Interviewer: Which surface of the target, a bacterial ABM domain-containing protein, does this nanobody cover?

The target is: MIRLNVFIQVEKSCRDKVLDIARKLTECSLKEPGCVAYDIFESSTRPDVLMICETWKDADALSIHEQTAHFVSYVGKMKELSEMKLEKFNF

The starting binder is: QVQLQESGGGLVQPGGSLRLSCAASGFTFSKHIMNWVRQAPEKGLEWVSAISGDGRNTYYKDSVKGRFTVSRDNAKNTLYLQMNSLKPEDAAQYYCAKDYYGLINDDDYRGQGTQVTVSS

Structure prediction before any mutation:
């Protein structure tokens, strides 16, 4: 399986918009057959930090995810509004 | 081994056009989203455009939308960027990159880049 922790640093003025986009991305991603877990989290101590946690069955499932219309559109928009950093783990 | 090689950069006047190419090998090209990113002097990497493996989904940064067109030829394992109506702010080293999460993290695969210079 593949675990992704996507850390998002976003200015206060863009936070609500990025969070709304991330919620829509979460809804769409959970419908993908290869998606084991997907959710959006807010840091309780750092108001400018969000995190998307993802678990995918394998590398093929993640590749399919990256090609979906919802990924390309929503992640593209979030990248324009925030800074994103990724931690990737195989287990 | 993944290899990406960009070409087609050059010097062009404002309003001009260039077509960039990226030759890919070492992976199943048609299964992966491909990206164009750029870096101007003293700036970080900027995501410019992306295209899904089957070519059906594309993304463009707002500042290039309507001027740039990303495409791919999966039979030739080649990614393209058609750049029209070029502006001085488009001047940068352009890279192609495999997979979108690769643009965010150290596991990324990208080529050595090709220089685009826009001057009057």
């Amino acid at each position: 399986m593949i675990r992704l922790n996507v850390f998002i640093q976003v200015e206060k003025s863009c936070r609500d918009k990025v969070l709304d986009i991330a919620r829509k991305l979460t809804e769409c991603s959970l419908k993908e057959p290869g998606c084991v877990a997907y959710d959006i989290f807010e840091s309780s101590t750092r108001p400018d930090v969000l995190m998307i946690c993802e678990t995918w069955k394998d590398a093929d499932a993640l590749s399919i995810h990256e090609q979906t219309a919802h990924f390309v559109s929503y992640v593209g928009k979030m990248k324009e509004l925030s800074e994103m950093k990724l931690e990737k783990f195989n287990f | 081994q993944v290899q990406l090689q960009e070409s087609g950069g050059g010097l062009v006047q404002p309003g001009g056009s260039l077509r960039l190419s990226c030759a890919a090998s070492g992976f199943t090209f048609s299964k992966h989203i491909m990206n164009w990113v750029r870096q101007a002097p003293e700036k970080g990497l900027e995501w410019v455009s992306a295209i899904s493996g089957d070519g059906r989904n594309t993304y463009y940064k707002d500042s290039v939308k309507g001027r740039f067109t990303v495409s791919r030829d999966n039979a030739k394992n080649t990614l393209y960027l058609q750049m029209n109506s070029l502006k001085p702010e488009d001047a940068a080293q352009y890279y192609c990159a495999k997979d979108y999460y690769g643009l965010i993290n150290d596991d990324d695969y990208r080529g050595q880049g090709t220089q685009v210079t826009v001057s009057s």

Designer: It covers a helical patch, roughly target S63 to E80, and the neighbouring strand around target L86. CDR1, CDR2 and part of the framework face the helices, while CDR3 reaches the strand. Numbering is sequential along each chain, with no antibody scheme. Every structure and binding verdict here is computed, not measured.

Interviewer: Could I33A, Y100W and Y101W give the binder a tighter hold?

Designer: No, the predicted hold is far looser. Originally, I33 rests against target E66, and both tyrosines meet target F71. The bulkier tryptophans may not fit, but the mutant has no reliable placement to confirm that. The start remains the incumbent, the best design so far.

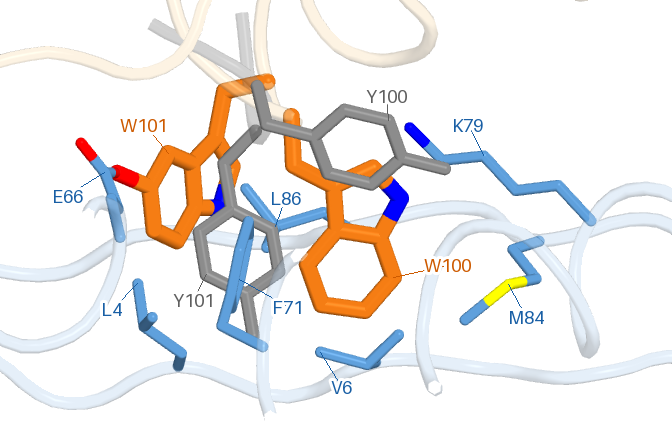
Y100W and Y101W near target F71, K79 and L86, with old side chains gray, new ones orange and target residues blue. Dashes in these pictures mark polar contacts in a single prediction; the text goes by what most predictions agree on, which may be fewer bonds.

Interviewer: What impact do K31H, I33T and N57W have on binding strength?

Designer: Predicted strength decreases sharply. Binder N57 hydrogen-bonds to the backbone of target Q67 and lies against A69 and V72. Tryptophan might crowd that spot, while threonine offers less nonpolar surface at 33.

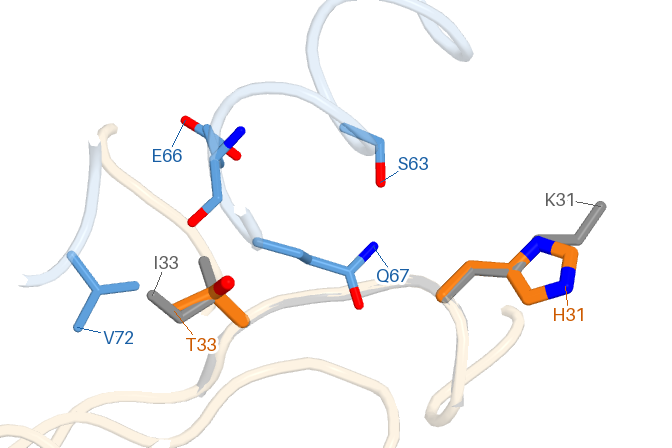
I33T and K31H near target S63, E66 and Q67.

Interviewer: What happens to binding in the S52Q, N57L, Y101R mutant?

Designer: It is expected to go down steeply. Binder Y101 hydrogen-bonds to target E54 and leans on F71 and L86. Arginine would put a charge among those nonpolar side chains, one plausible cost.

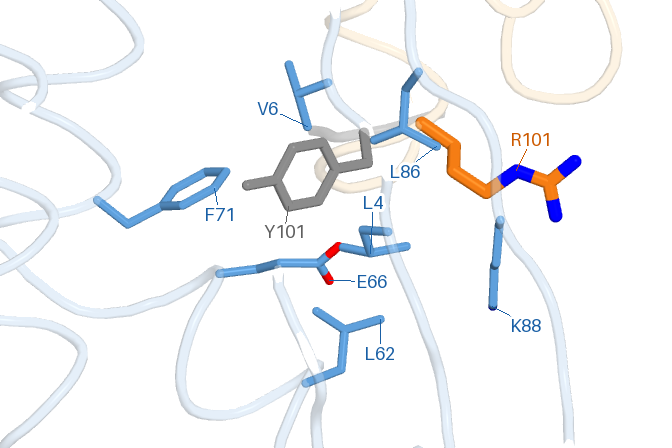
Y101R near target E66, F71 and L86.

Interviewer: Tell me what G53H, D54T and Y59N do to affinity.

Designer: They greatly lower predicted affinity. The backbone of binder G53 hydrogen-bonds to target Q67, and binder Y59 to target G76 and E80. Asparagine is probably too short to stand in for that tyrosine.

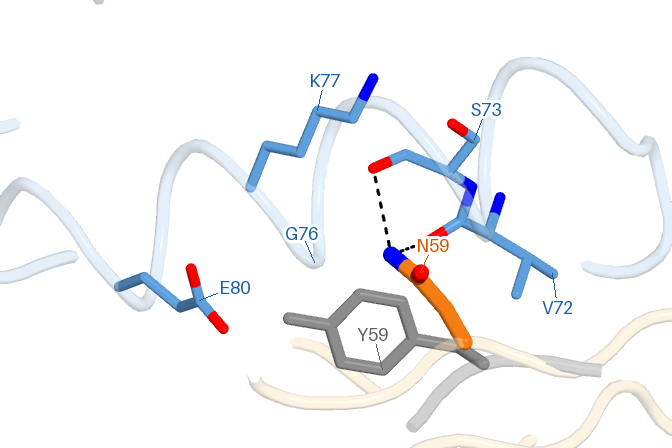
Y59N near target G76, K77 and E80.

Interviewer: Do N57H, L103S and D106E weaken the interaction?

Designer: No, the modelled interaction tightens, and this mutant becomes the incumbent. H57 gives up the bond to target Q67 but keeps A69 and V72 and adds T68. Positions 103 and 106 previously lack lasting contacts; now S103 grazes target L86, and E106 meets target K88, perhaps because glutamate reaches farther toward the positive charge. Binder I104 also gains target F7. The credit belongs to the changes as a set.

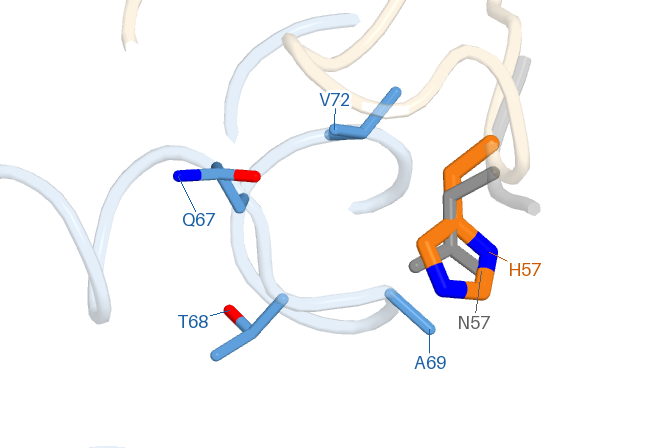
N57H near target Q67, T68, A69 and V72.

Interviewer: Do K31Q, D54R and Y100R compromise binding relative to the incumbent?

Designer: Yes, severely, in the prediction. Binder K31 bonds to target S63 through its backbone, which glutamine could also do, and binder D54 only brushes target Q67. Y100 rests on target L86, where arginine's charge may be unwelcome.

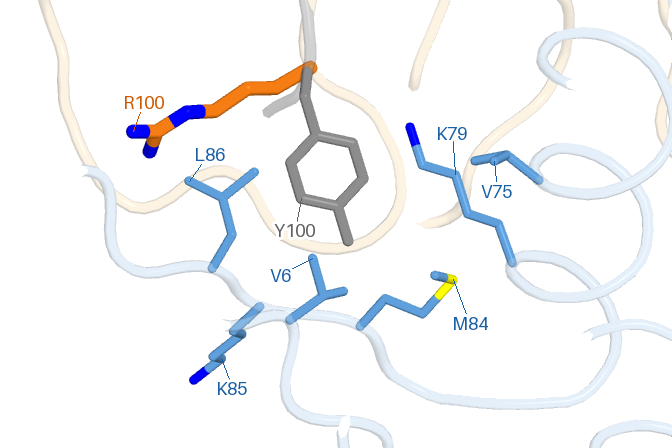
Y100R near target K79, M84 and L86.

Interviewer: Could I33T, H57S and N105Y tighten the hold?

Designer: No, the computed hold is much looser. Binder N105 sits against target E87 and hydrogen-bonds to the K88 backbone, a geometry tyrosine is unlikely to copy. Serine also removes the ring covering target T68, A69 and V72.

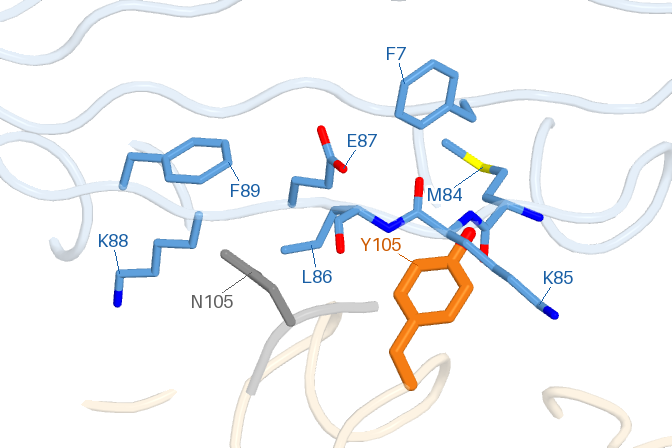
N105Y near target E87, K88 and F89.

Interviewer: Identify the impact of D54L, Y59L and Y100R on binding strength.

Designer: Modelled strength decreases greatly. Leucine cannot supply the hydrogen bonds that Y59 makes to target G76 and E80, and arginine again replaces a ring beside target L86. Either could contribute.

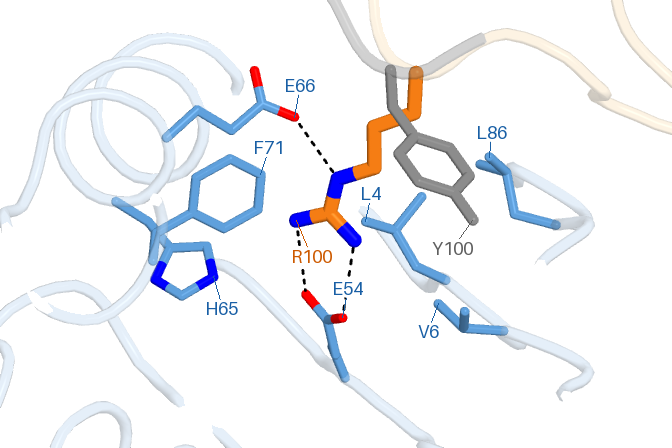
Y100R near target E54, E66 and F71.

Interviewer: What happens to binding with S52A, G53N and Y59I?

Designer: It is predicted to fall a long way. Binder S52 nestles against target Q67, with G53 close by, so asparagine may lack room. Isoleucine loses both the flat ring over target G76 and K77 and the hydroxyl for E80.

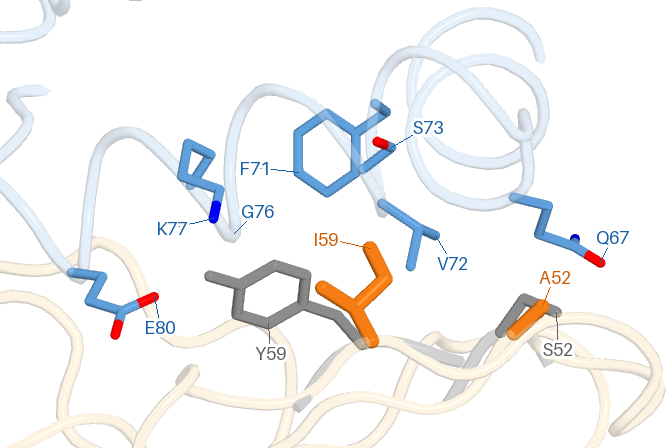
Y59I and S52A near target Q67, G76 and E80.

Interviewer: What do I33L, S52T and E106D do to affinity?

Designer: They lower expected affinity drastically, despite being conservative. In the incumbent, I33 fits against target E66 and F71, S52 against target Q67, and E106 against target K88. Altered branching and shorter reach may be enough to spoil those fits.

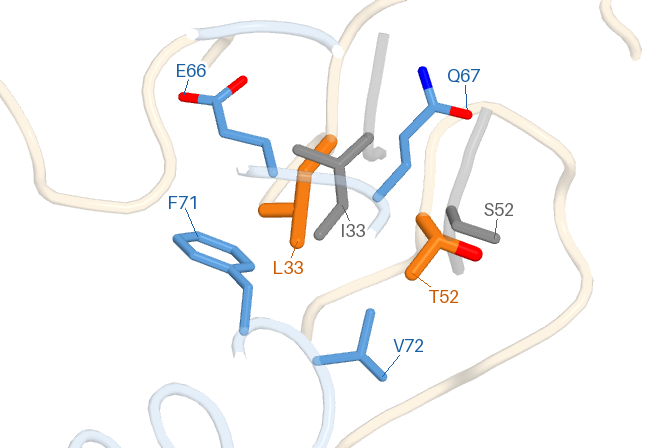
I33L and S52T near target E66, Q67 and F71.

Interviewer: Do Y100S, S103A and I104V weaken the interaction?

Designer: Yes, the predicted interaction is far weaker. Binder Y100 touches target L86, while binder I104 lies across target F7, K85, L86 and E87. Shrinking both together may leave too little of the strands covered.

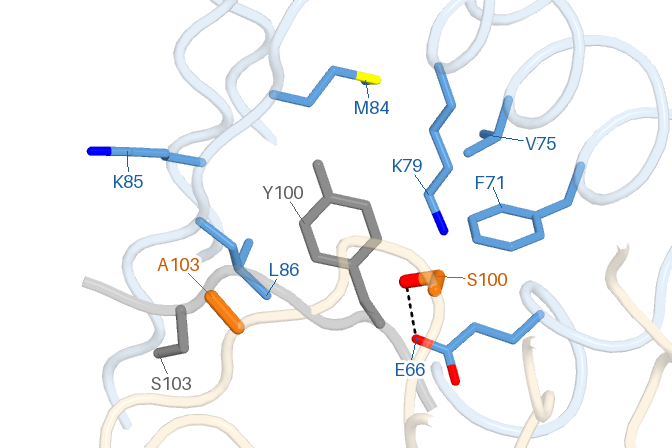
Y100S and S103A near target F71, K79 and L86.

Interviewer: Do K31H, H57F and E106R compromise binding?

Designer: Yes, computed binding suffers badly. Phenylalanine keeps a ring for target T68, A69 and V72 but lacks histidine's polar nitrogens. Arginine at 106 might be repelled by target K88, the glutamate's partner.

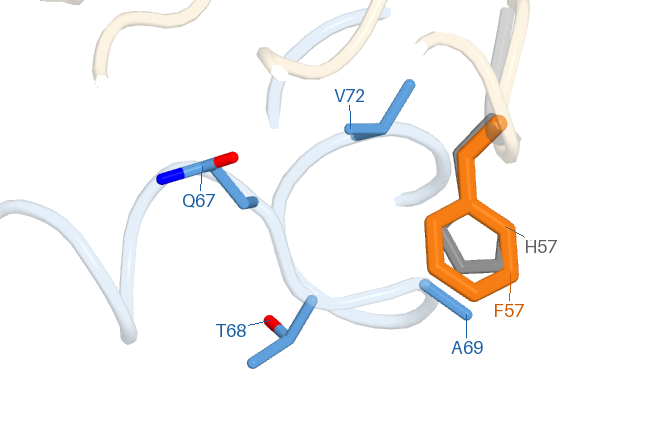
H57F near target T68, A69 and V72.

Interviewer: Could H32N, Y100S and G102I give a tighter hold?

Designer: Yes, the predicted hold is far tighter, making this the new incumbent. Position 100 leaves target L86, and the serine meets target F71 while its backbone hydrogen-bonds to K79. I102 keeps glycine's backbone pairing with target L86 and adds contact with K85. N32 skims target Q67, where histidine has no steady partner.

Elsewhere, the backbones of binder K31 and G53 regain bonds to target Q67, and binder Y59 reaches target V72. Binder W47 loses target G76, but binder D99 no longer sits near the like charge of target E66. Since Y100S also appears in a much worse mutant, its value seems to depend on its company: perhaps a small residue lets the loop resettle when I102 and I104 hold the strand.

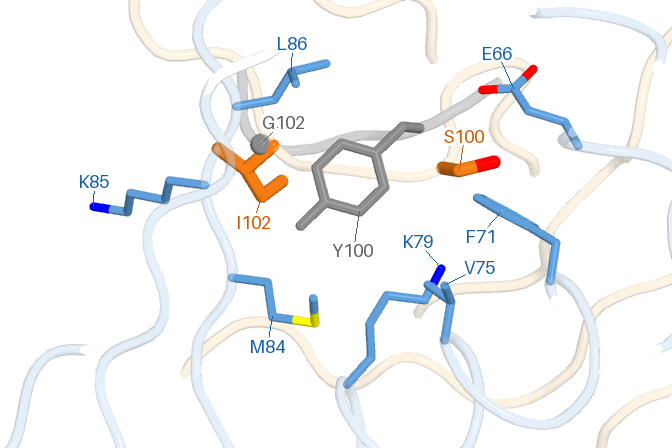
Y100S and G102I near target F71, K79, K85 and L86.

Interviewer: How do S52D, D54E and Y101N affect binding strength?

Designer: Predicted strength drops heavily. In this incumbent, Y101 nests among target V6, F71, V75, M84 and L86. Small, polar asparagine would probably fill that hydrophobic hollow poorly.

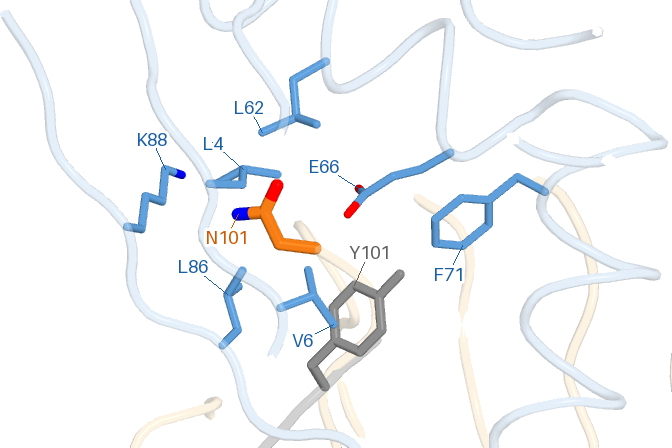
Y101N near target V6, F71 and L86.

Interviewer: What happens to binding in the N35S, S52L, Y101L mutant?

Designer: It is expected to go down sharply. Binder N35 makes only glancing contact with target K79. Leucine at 101 stays hydrophobic but lacks the ring's shape, and at 52 it may crowd target Q67.

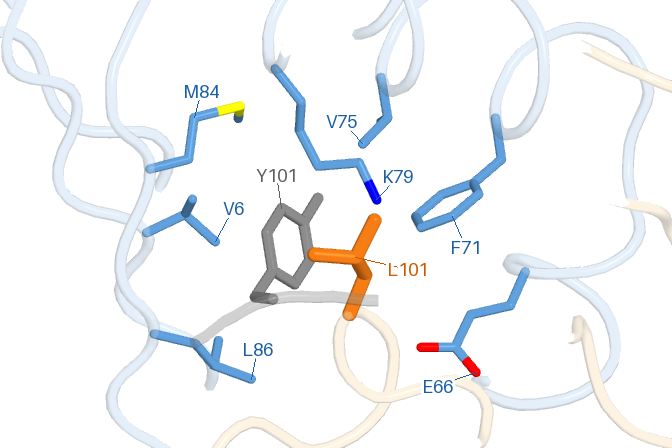
Y101L near target F71, V75, M84 and L86.

Interviewer: Tell me what S52M, G53H and Y101W do to affinity.

Designer: They leave modelled affinity far lower. Each adds bulk, at 52 and 53 beside target Q67 and at 101 in the hydrophobic hollow. Crowding is plausible, though no dependable bound arrangement emerges to show it.

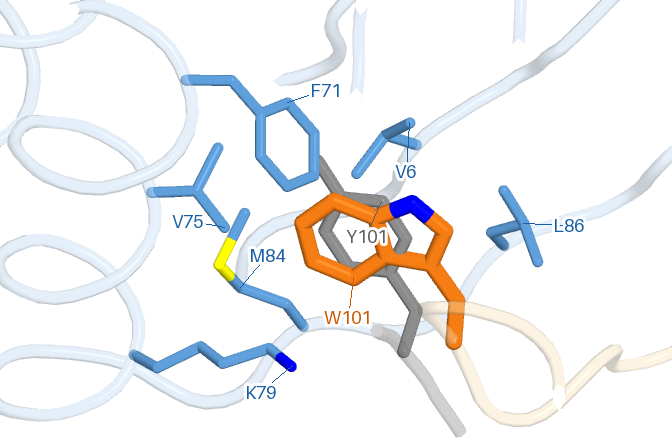
Y101W near target V6, F71, M84 and L86.

Interviewer: Do Y59F, S100V and S103D weaken the interaction?

Designer: Yes, the computed interaction weakens greatly. Phenylalanine lacks the hydroxyl that bonds to target E80, valine enlarges the residue against target F71, and aspartate brings charge near target L86. The contacts cannot say which matters most.

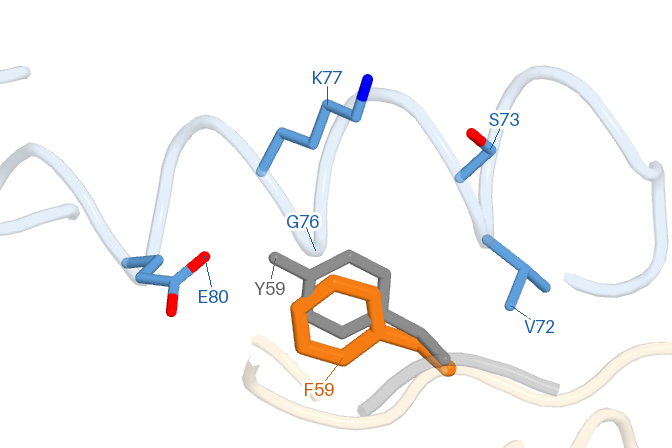
Y59F near target V72, G76, K77 and E80.

Interviewer: Which design is best overall?

Designer: The one carrying H32N, N57H, Y100S, G102I, L103S and D106E. It has a confidently modelled interface and is predicted to bind far better than the start.

Its sequence is: QVQLQESGGGLVQPGGSLRLSCAASGFTFSKNIMNWVRQAPEKGLEWVSAISGDGRHTYYKDSVKGRFTVSRDNAKNTLYLQMNSLKPEDAAQYYCAKDSYISINEDDYRGQGTQVTVSS

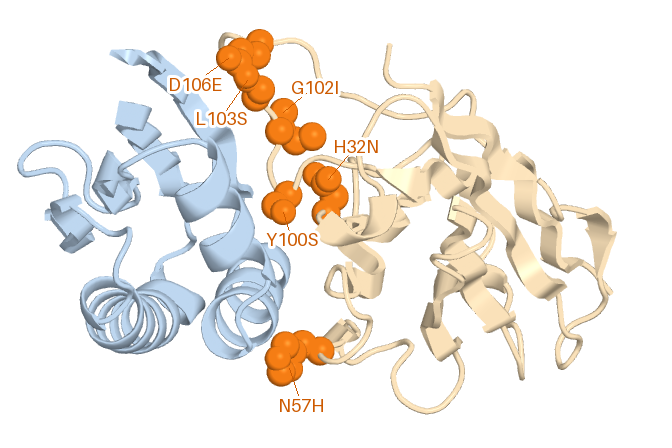
The whole final complex, target pale blue and binder pale orange, with side chains that differ from the start as orange spheres.

Interviewer: What does this target want from a binder?

Designer: The predictions favor a CDR3 that runs along the target's strand. Hydrophobic I102 and I104 cover it and pair their backbones with target L86, polar N105 bonds to the backbone of target K88, and the long, acidic E106 reaches that lysine. Binder Y101 fills the hollow between helix and strands, beside a small S100.

On the helices, they favor branched I33 against target E66 and F71, small S52 and G53 beside target Q67, a histidine ring at 57 over target A69 and V72, and Y59 with its hydroxyl toward target E80. Framework D62 adds a salt bridge to target K77.

They argue against added bulk at binder 52 and 53, arginine at 100, 101 or 106, and replacing I33, Y59 or Y101, even with close relatives. Because every mutant combines changes, each of these preferences is an inference.